Student: One residue stands out on this target, a large aromatic tryptophan on a helix, with leucine, valine and tyrosine side chains also in the site. The target is a DUF2384 domain-containing protein from Variovorax, perhaps only one domain of it, and the binder is a nanobody. These are the two starting sequences.
Target: MDQAPTQRPLHDPAGQGTADHRRLAQQLCDVVDGREILSPAKFIEMVGMDLDSFASNAHVHRSTVIRAPGAESIQSHIRTSLQVLAAVTTVSGGALKSAVFWYRNEPLAPFNYKTAESLVAEGRAADVLNLLESYQAGFVG
Starting nanobody: QVQLVESGGGLVQPGRSLRLSCAASGYNIGIFSVAWYRQAPGKQRELVASITAGGITDYADSVKGRFTISRDNGKNTVYLQMNSLKPEDTAVYYCNVKGSDYWGQGTQVTVSS

Predicted starting complex, target first:
């Protein structure tokens, strides 16, 4: 289940990112065998990817996605991916559509031009989140 | 809301220079790839130049060596420096955040004697 609630200071971009993450996660909710999960099918549709790409990124066989969508490896991958997507929308002030395009396509120079999608699949979502924080810190209006 | 505003266009003689600006508000463009397009009357919009968040640039063959795209993330702005302008560069110039529906209204560049 979810982590214990923790409040941050009033001026807190992480608090905005948490609200964005929660909104995205709610869009993906499904009930399977009486249990609430984040739907891989809804995630695939949201991101505009295919099942094979999703399975590859989550390091599972495609049959696992179909037969055991609630598996922790799949659920953890979706949560981590949403964390990055939410952070992009928070830092940019932009819509989900542009965040998804960035996630899949923007070459990230500090990481040998890998995309955020590739980095998340490699277990390096923290590196992407740190990069997004550096853009936010450098952009002071 | 989200706004992209192009500026810096005008009427200039061949061989002269102009510097276009694309200023964003309500939207932090610093993490995104941004592109300049142009559209002359009766022609399709064509890619002129693009720049990634990390500063990697690409140019249409027709402008390579004459135009330079750059960005200043502190000002949330992307620039197009246009040197050695030719009459065939006459067009409305647009900026676009790649992968988004965000376009500016355009700025007219006219190169003629």
């Amino acid at each position: 289940m979810d982590q214990a609630p923790t409040q941050r200071p009033l001026h807190d971009p992480a608090g905005q990112g948490t609200a964005d993450h929660r909104r995205l996660a709610q869009q993906l909710c499904d009930v399977v065998d009486g249990r609430e999960i984040l739907s891989p099918a809804k995630f695939i549709e949201m991101v505009g990817m295919d099942l094979d790409s999703f399975a590859s990124n989550a390091h599972v066989h495609r049959s696992t996605v179909i037969r055991a969508p609630g598996a922790e490896s799949i659920q953890s991958h979706i949560r981590t991916s949403l964390q990055v997507l939410a952070a992009v929308t928070t830092v940019s002030g932009g819509a989900l559509k542009s965040a998804v395009f960035w996630y899949r396509n923007e070459p990230l120079a500090p990481f040998n031009y890998k995309t955020a999608e590739s980095l998340v699949a490699e277990g390096r979502a923290a590196d992407v989140l740190n990069l997004l924080e550096s853009y936010q810190a450098g952009f002071v209006g | 809301q989200v706004q992209l505003v192009e500026s810096g266009g005008g009427l200039v003689q061949p061989g002269r220079s102009l510097r276009l600006s694309c200023a964003a508000s309500g939207y932090n463009i610093g993490i995104f790839s941004v592109a300049w397009y142009r559209q002359a009357p009766g022609k399709q919009r064509e890619l002129v130049a693009s720049i990634t968040a990390g500063g990697i640039t690409d140019y249409a063959d027709s402008v390579k060596g004459r135009f330079t795209i750059s960005r200043d993330n502190g000002k949330n702005t992307v620039y197009l420096q246009m040197n050695s302008l030719k009459p065939e560069d006459t067009a409305v110039y647009y900026c676009n955040v790649k992968g988004s529906d965000y376009w500016g209204q355009g700025t007219q560049v006219t190169v003629s004697s």

Tutor: Both are numbered sequentially along the chain, so the tryptophan is the target's Trp102. In the starting model, the nanobody's first loop, CDR1, does most of the work there: its Ile31 and Phe32 both lie against Trp102. Its Ser33 hydrogen-bonds to the target's Glu106, and Asp101 in CDR3 forms a salt bridge with the target's Lys97. Everything here, the structures and the effects on binding alike, comes from calculation and not from experiment.

Student: The first step makes two swaps together: N28I in CDR1 and A53S in CDR2. What happens?

Tutor: Together, N28I and A53S are computed to be favorable, so both enter the working design. The binder's Asn28 used its side chain to hydrogen-bond to the backbone of the target's Val91, and it also touched Ser92 and Phe139. Ile28 gives up that side-chain bond but keeps a backbone-to-backbone one, now with Val91, and rests against the target's Val91, Tyr135, Gln136 and Phe139. At position 53, the backbone bond to the target's Glu106 stays, and the new serine side chain adds another. A greasy side chain among mostly nonpolar neighbors is a plausible gain, but the step can't say which swap matters more. It also has a cost: the binder's Tyr27 loses its hydrogen bond to the target's Ser98.

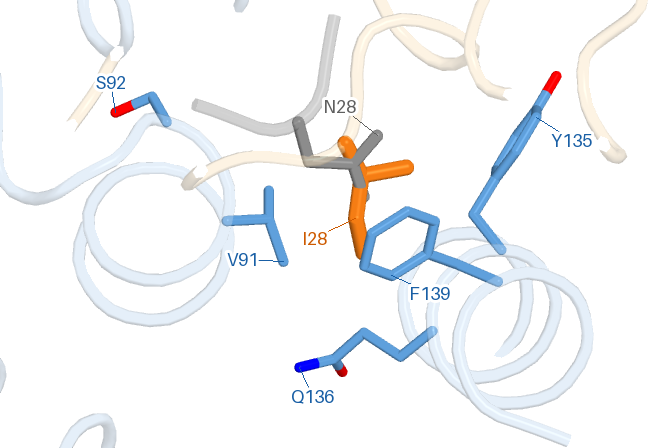
N28I, with the old asparagine in gray, the new isoleucine in orange, and the target's Val91, Ser92, Tyr135, Gln136 and Phe139 in blue. The close-ups each come from a single predicted structure, whose polar contacts are dashed; the text goes by what most predictions agree on, which may be fewer bonds.

Student: Next comes I31Y, also in CDR1. Does a tyrosine do well there?

Tutor: I31Y is computed to be unfavorable, and Ile31 stays. The isoleucine sits against the target's Val91, Trp102, Leu132 and Tyr135, while its backbone hydrogen-bonds to Trp102. Tyr31 keeps that backbone bond and adds side-chain bonds to the backbone of the target's Leu132 and Gln136, yet it no longer lies against Trp102. Perhaps the added polar bonds don't repay the lost nonpolar contact.

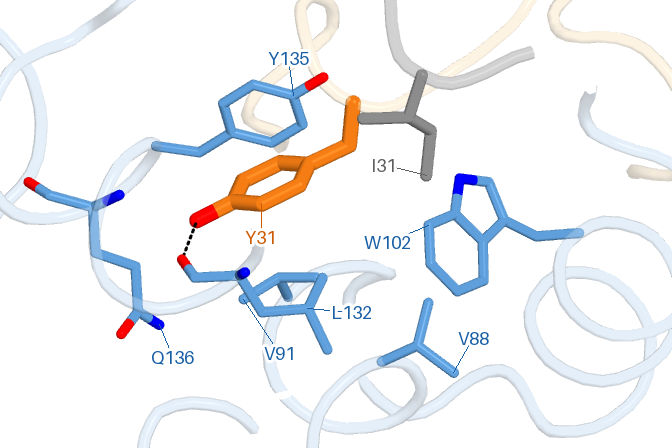
I31Y, shown with the target's Val88, Val91, Trp102, Leu132, Tyr135 and Gln136.

Student: Now a step in CDR3, K98N. It trades a long, charged side chain for a shorter, neutral one.

Tutor: The prediction for K98N is favorable, and Asn98 joins the working design. Lys98 made only marginal contact with the target's Phe101, whereas Asn98 settles against it. Elsewhere, the binder's Val2 and Phe32 both gain contact with the target's Ser98. One possible reason is charge: the target already has a positive Lys97 in this area, so a second positive group may be unwelcome.

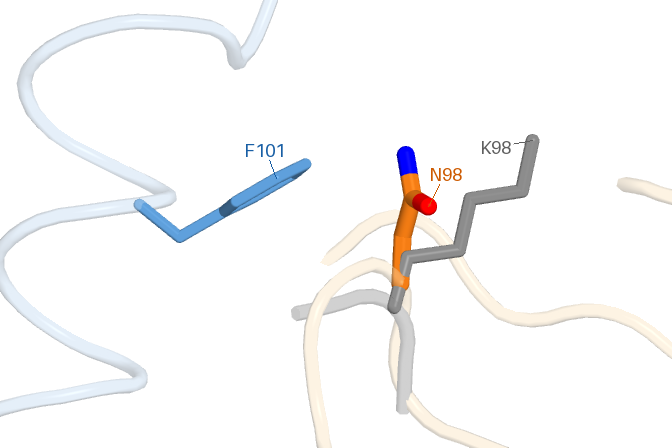
K98N, shown with the target's Phe101.

Student: The next step pairs Y27F with I31L, both in CDR1. Each looks like a mild change.

Tutor: Mild or not, Y27F and I31L together are computed to be unfavorable, so neither is kept. Phe27 touches the target's Ser92 just as Tyr27 did. Leu31 holds on to Val91, Trp102, Tyr135 and the backbone bond, and even adds the target's Leu132. The binder's Val2 does move from the target's Ser98 to Gly93, but that is a small shift. The contacts don't really explain this result, and the pairing hides which swap is responsible.

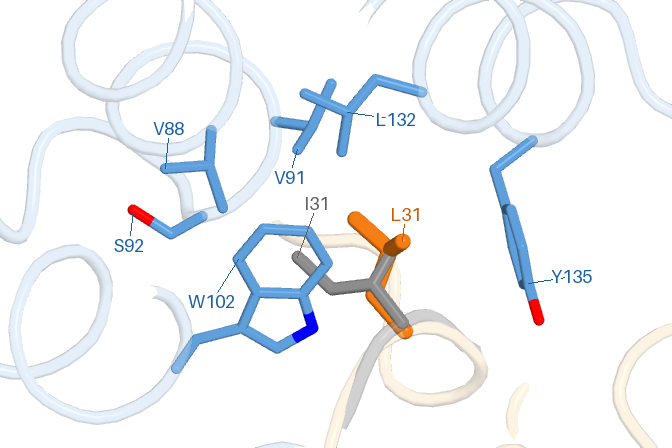
I31L, shown with the target's Val88, Val91, Ser92, Trp102, Leu132 and Tyr135.

Student: Position 27 changes again in the next step, this time as Y27H, alongside F32L.

Tutor: That pair is computed to be strongly unfavorable, and the working design is unchanged. His27 still meets the target's Ser92 and adds Gly93. The clearer loss is at position 32: Phe32 touches the target's Ser92, Ser98 and Trp102, but Leu32 keeps only Ser92. The backbones of the binder's Asn98, Gly99 and Ser100 gain hydrogen bonds to the target's Ser98, and even so the prediction falls a long way. Leucine has no aromatic ring to set against Trp102, which may be part of the reason, though Y27H came along too.

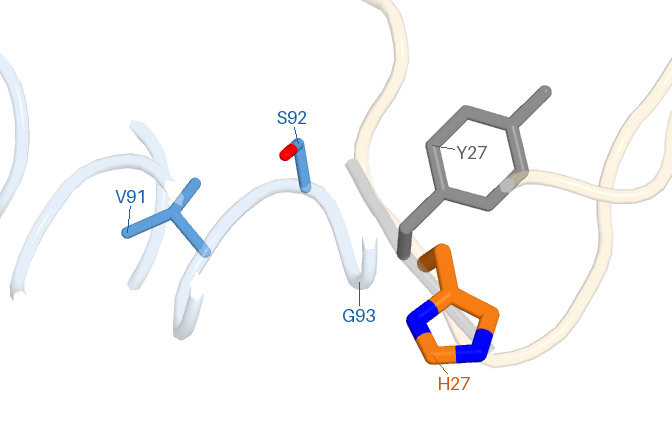
Y27H, shown with the target's Val91, Ser92 and Gly93.

Student: What about T52M, over in CDR2?

Tutor: T52M is computed to be neutral, neither favorable nor unfavorable to any clear degree, so Thr52 remains. Thr52 sits at the margin of the target's Glu106 and Pro107. Met52 is longer and does lie against Pro107, but that extra contact brings no visible benefit. This spot may simply have little influence on the predicted binding.

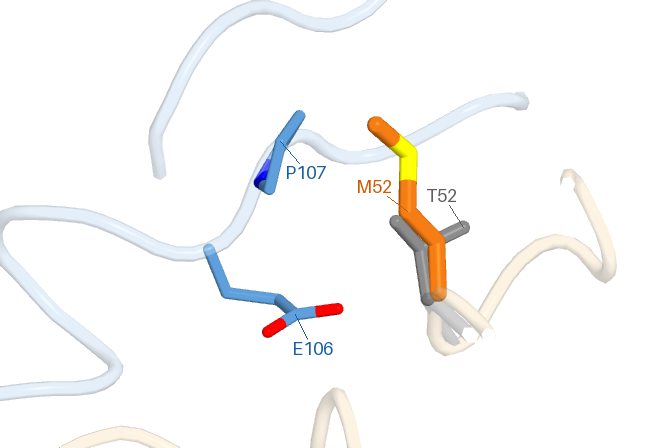
T52M, shown with the target's Glu106 and Pro107.

Student: The next swap is on its own as well: G30F in CDR1, from no side chain at all to a large aromatic one.

Tutor: G30F is computed to be strongly unfavorable, and Gly30 stays. The phenylalanine does find partners, the target's Tyr135 and Phe139, where the glycine was only just within reach of Tyr135. But the neighboring Ile28 loses its backbone bond with the target's Val91 and its contact with Tyr135, and the binder's Val2 comes away from Ser98. The likely trouble is bulk, with the new ring gaining its contacts at the expense of the residues around it.

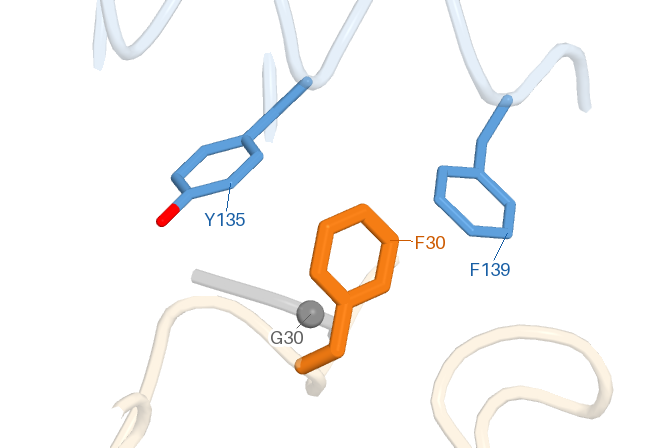
G30F, shown with the target's Tyr135 and Phe139.

Student: Then F32Y and S33P arrive together, side by side in CDR1.

Tutor: Those two are computed to be strongly unfavorable as a pair, and neither is carried forward. The model also places the nanobody differently on the target, so a residue-by-residue comparison is only a rough guide. In the new placement, Tyr32 hydrogen-bonds to the target's Trp102 and Glu106 and touches Tyr135, while Pro33 touches Tyr135. Ser33 had bonded to Glu106 through both its backbone and its side chain, and both bonds are gone. Proline has no polar side chain to replace them, which may contribute, but the step doesn't separate the two swaps.

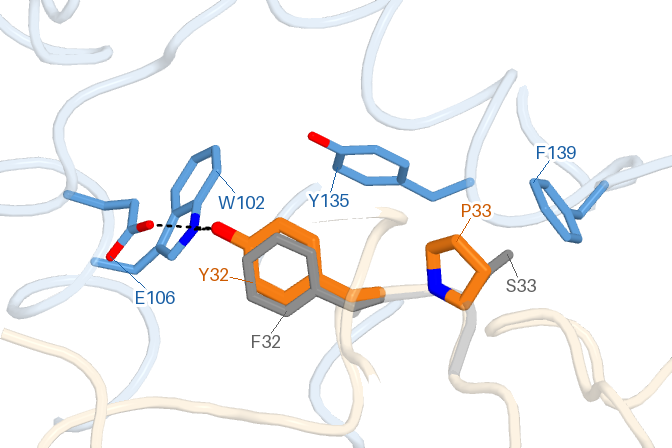
F32Y and S33P, with the old binder laid onto the new pose, shown with the target's Trp102, Glu106, Tyr135 and Phe139.

Student: I28S and I31L form the next step. Leucine returns at 31, now with a different partner.

Tutor: The pair is computed to be unfavorable, so both isoleucines stay. Ser28 contacts only the target's Ser92, and its backbone bond moves there too, so the contacts with Val91, Tyr135, Gln136 and Phe139 disappear. Leu31 again keeps its neighbors and adds Leu132. On contacts alone, the small, polar serine looks like the weaker replacement, but that is an inference, since leucine has not been tried here by itself.

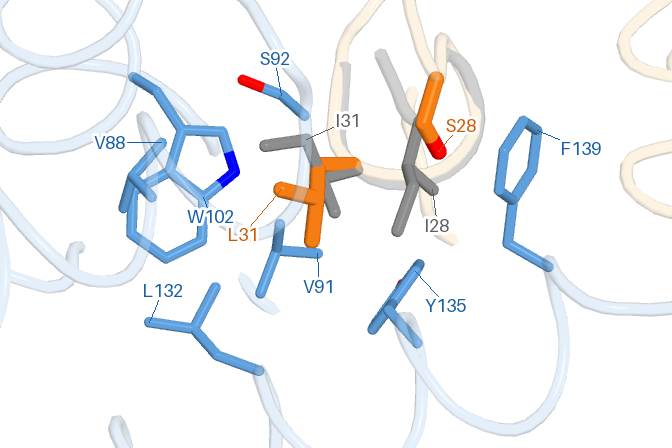
I31L and I28S, shown with the target's Val88, Val91, Ser92, Trp102, Leu132, Tyr135 and Phe139.

Student: Back to CDR3 for S100R, a small residue becoming a long, positively charged one.

Tutor: S100R is computed to be strongly unfavorable, and Ser100 is kept. Neither residue has more than a glancing contact with the target's Ser98, so the direct contacts say little. The change shows up nearby, where the binder's Val2 and Phe32 both lose their hold on Ser98. The arginine's size or its charge, close to the target's Lys97, could be to blame.

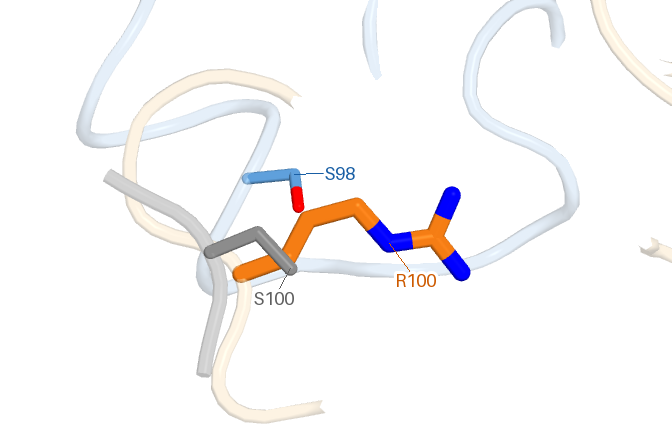
S100R, shown with the target's Ser98.

Student: The next step puts asparagine back at 28 with I28N, and adds G30M.

Tutor: Together these are computed to be strongly unfavorable, and the working design stands. Asn28 recovers its side-chain bond to the backbone of the target's Val91 and a backbone bond with Ser92, but loses the nonpolar contacts that Ile28 had. Met30 stays at the edge of the target's Tyr135 and Phe139, and the binder's Val2 loses Ser98. Polar asparagine seems a poorer match for this patch than isoleucine, though G30M may account for much of the drop.

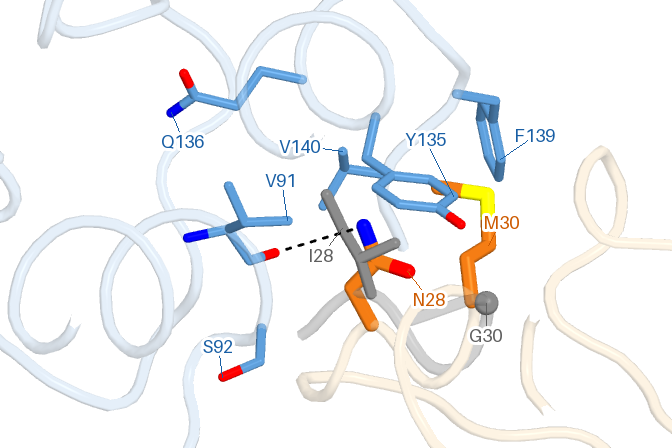
I28N and G30M, shown with the target's Val91, Ser92, Tyr135, Gln136, Phe139 and Val140.

Student: Here is a single swap in CDR3, G99L. Could a greasy side chain use the target's Phe101?

Tutor: It does reach Phe101, yet G99L is computed to be strongly unfavorable, so Gly99 remains. The glycine had only slight contact with the target's Lys97 and Phe101. With Leu99 in place, the side chain of Asn98 hydrogen-bonds to the backbone of the target's Ser98, while the binder's Val2 and Phe32 lose contact with that same serine. There may be too little room for a bulky side chain here.

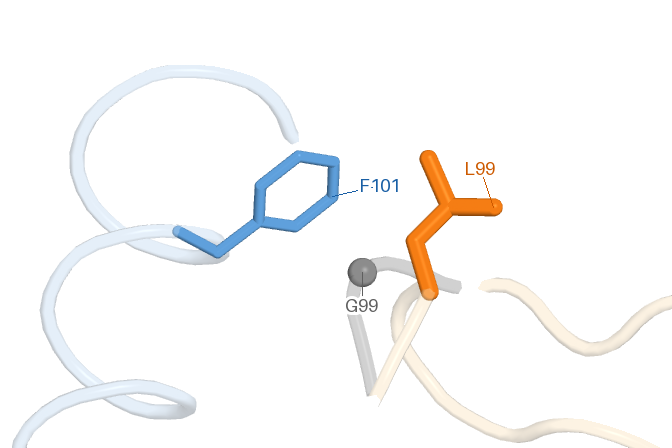
G99L, shown with the target's Phe101.

Student: I28L and S33T come next. Both keep the general character of the residue they replace.

Tutor: Even so, the pair is computed to be strongly unfavorable, and neither is adopted. Thr33 keeps both of Ser33's bonds to the target's Glu106. Leu28 still touches Val91, Tyr135 and Gln136, but it loses Phe139 and the backbone bond with Val91. The binder's Ile31 also loses Val91, and Val2 loses Ser98. Similar polarity is evidently not enough, and the shape of the side chain at 28 may matter, although S33T can't be ruled out as a cause.

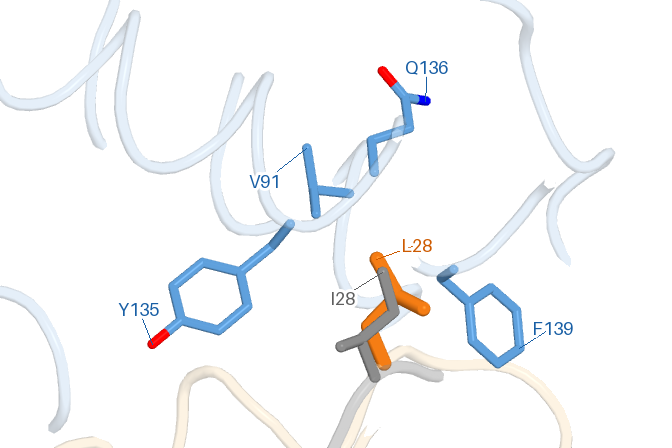
I28L, shown with the target's Val91, Tyr135, Gln136 and Phe139.

Student: The following step replaces two glycines: G30L in CDR1 and G54S in CDR2.

Tutor: As a pair they are computed to be strongly unfavorable, and both glycines stay. Ser54 actually gains contact with the target's Ala109 and Tyr113, while Leu30 comes no closer to Tyr135 than the glycine did. The only recorded loss is the binder's Val2 leaving the target's Ser98, which seems too little to explain so large a drop. Added bulk at 30 is a suspect, not a proven cause.

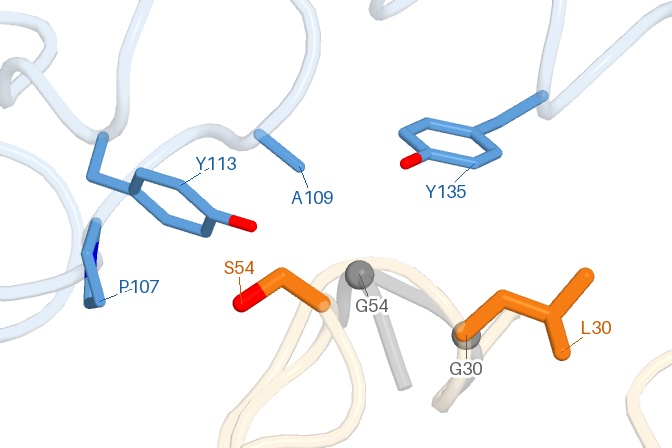
G54S and G30L, shown with the target's Pro107, Ala109, Tyr113 and Tyr135.

Student: And G30N with S53T?

Tutor: This combination is computed to be strongly unfavorable too, so Gly30 and Ser53 are retained. Thr53 keeps its side-chain bond to the target's Glu106 but loses the backbone one. Asn30 remains marginal to Tyr135. Meanwhile, the binder's Ile28 loses both its backbone bond and its contact with Val91, and Val2 loses Ser98. The extra bulk of either new side chain could be disturbing the loops, and the step doesn't show which.

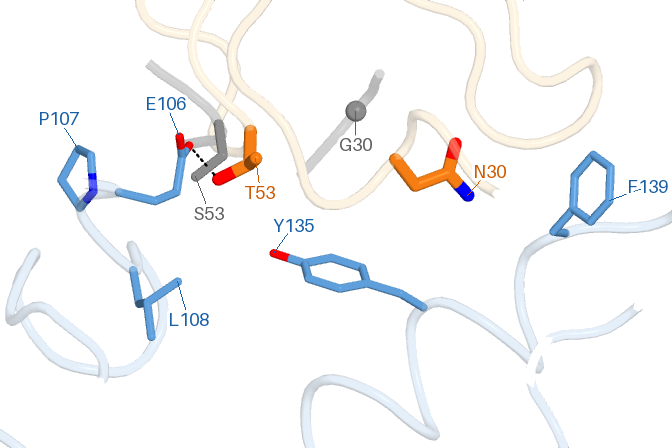
S53T and G30N, shown with the target's Glu106, Pro107, Leu108, Tyr135 and Phe139.

Student: So which sequence is the overall best?

Tutor: It is the starting nanobody with N28I, A53S and K98N, and it is computed to be favorable relative to the start.
Final nanobody: QVQLVESGGGLVQPGRSLRLSCAASGYIIGIFSVAWYRQAPGKQRELVASITSGGITDYADSVKGRFTISRDNGKNTVYLQMNSLKPEDTAVYYCNVNGSDYWGQGTQVTVSS

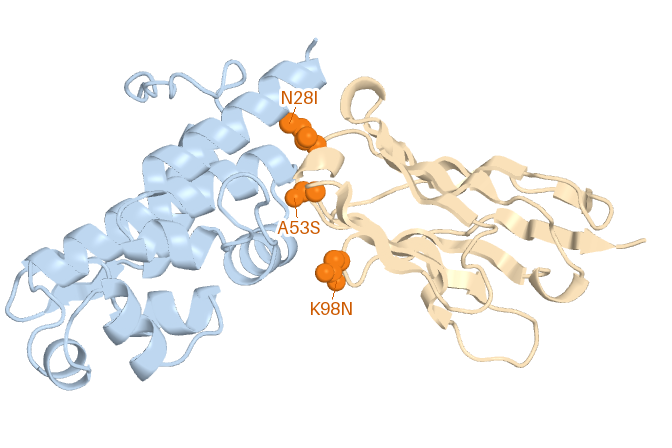
The whole final complex, with the target in pale blue, the binder in pale orange, and the side chains that differ from the start as orange spheres.

Student: What does this target want from a binder, then?

Tutor: The predictions favor a nonpolar CDR1 surface against the target's Val91, Trp102, Tyr135 and Phe139. At position 28 they favor isoleucine: serine, asparagine and leucine all appear in unfavorable steps, though always with a partner swap. At 31, isoleucine is again preferred. Tyrosine alone is unfavorable, while leucine is in doubt because it was only tried in pairs. At 32, phenylalanine keeps its aromatic contact with Trp102, and neither paired replacement does.

Near the target's Glu106, small hydroxyl-bearing side chains suit positions 33 and 53, where the serines bond through both backbone and side chain. Threonine can keep the side-chain bond at either place, but both steps containing it fare badly. Position 52 looks tolerant, at least of methionine.

In CDR3, the predictions favor a neutral asparagine at 98 and small residues at 99 and 100, with Asp101 left to pair with the target's Lys97. What to avoid is bulk at position 30, where phenylalanine alone is strongly unfavorable, and bulk or added positive charge in CDR3. Extra contact is not a reliable guide: Phe30 and Leu99 both gain some, and both are predicted to weaken binding. It is worth checking whether a swap disturbs its neighbors, since Val2's contact with Ser98 vanishes in many of the unfavorable steps, though that may be a symptom and not a cause.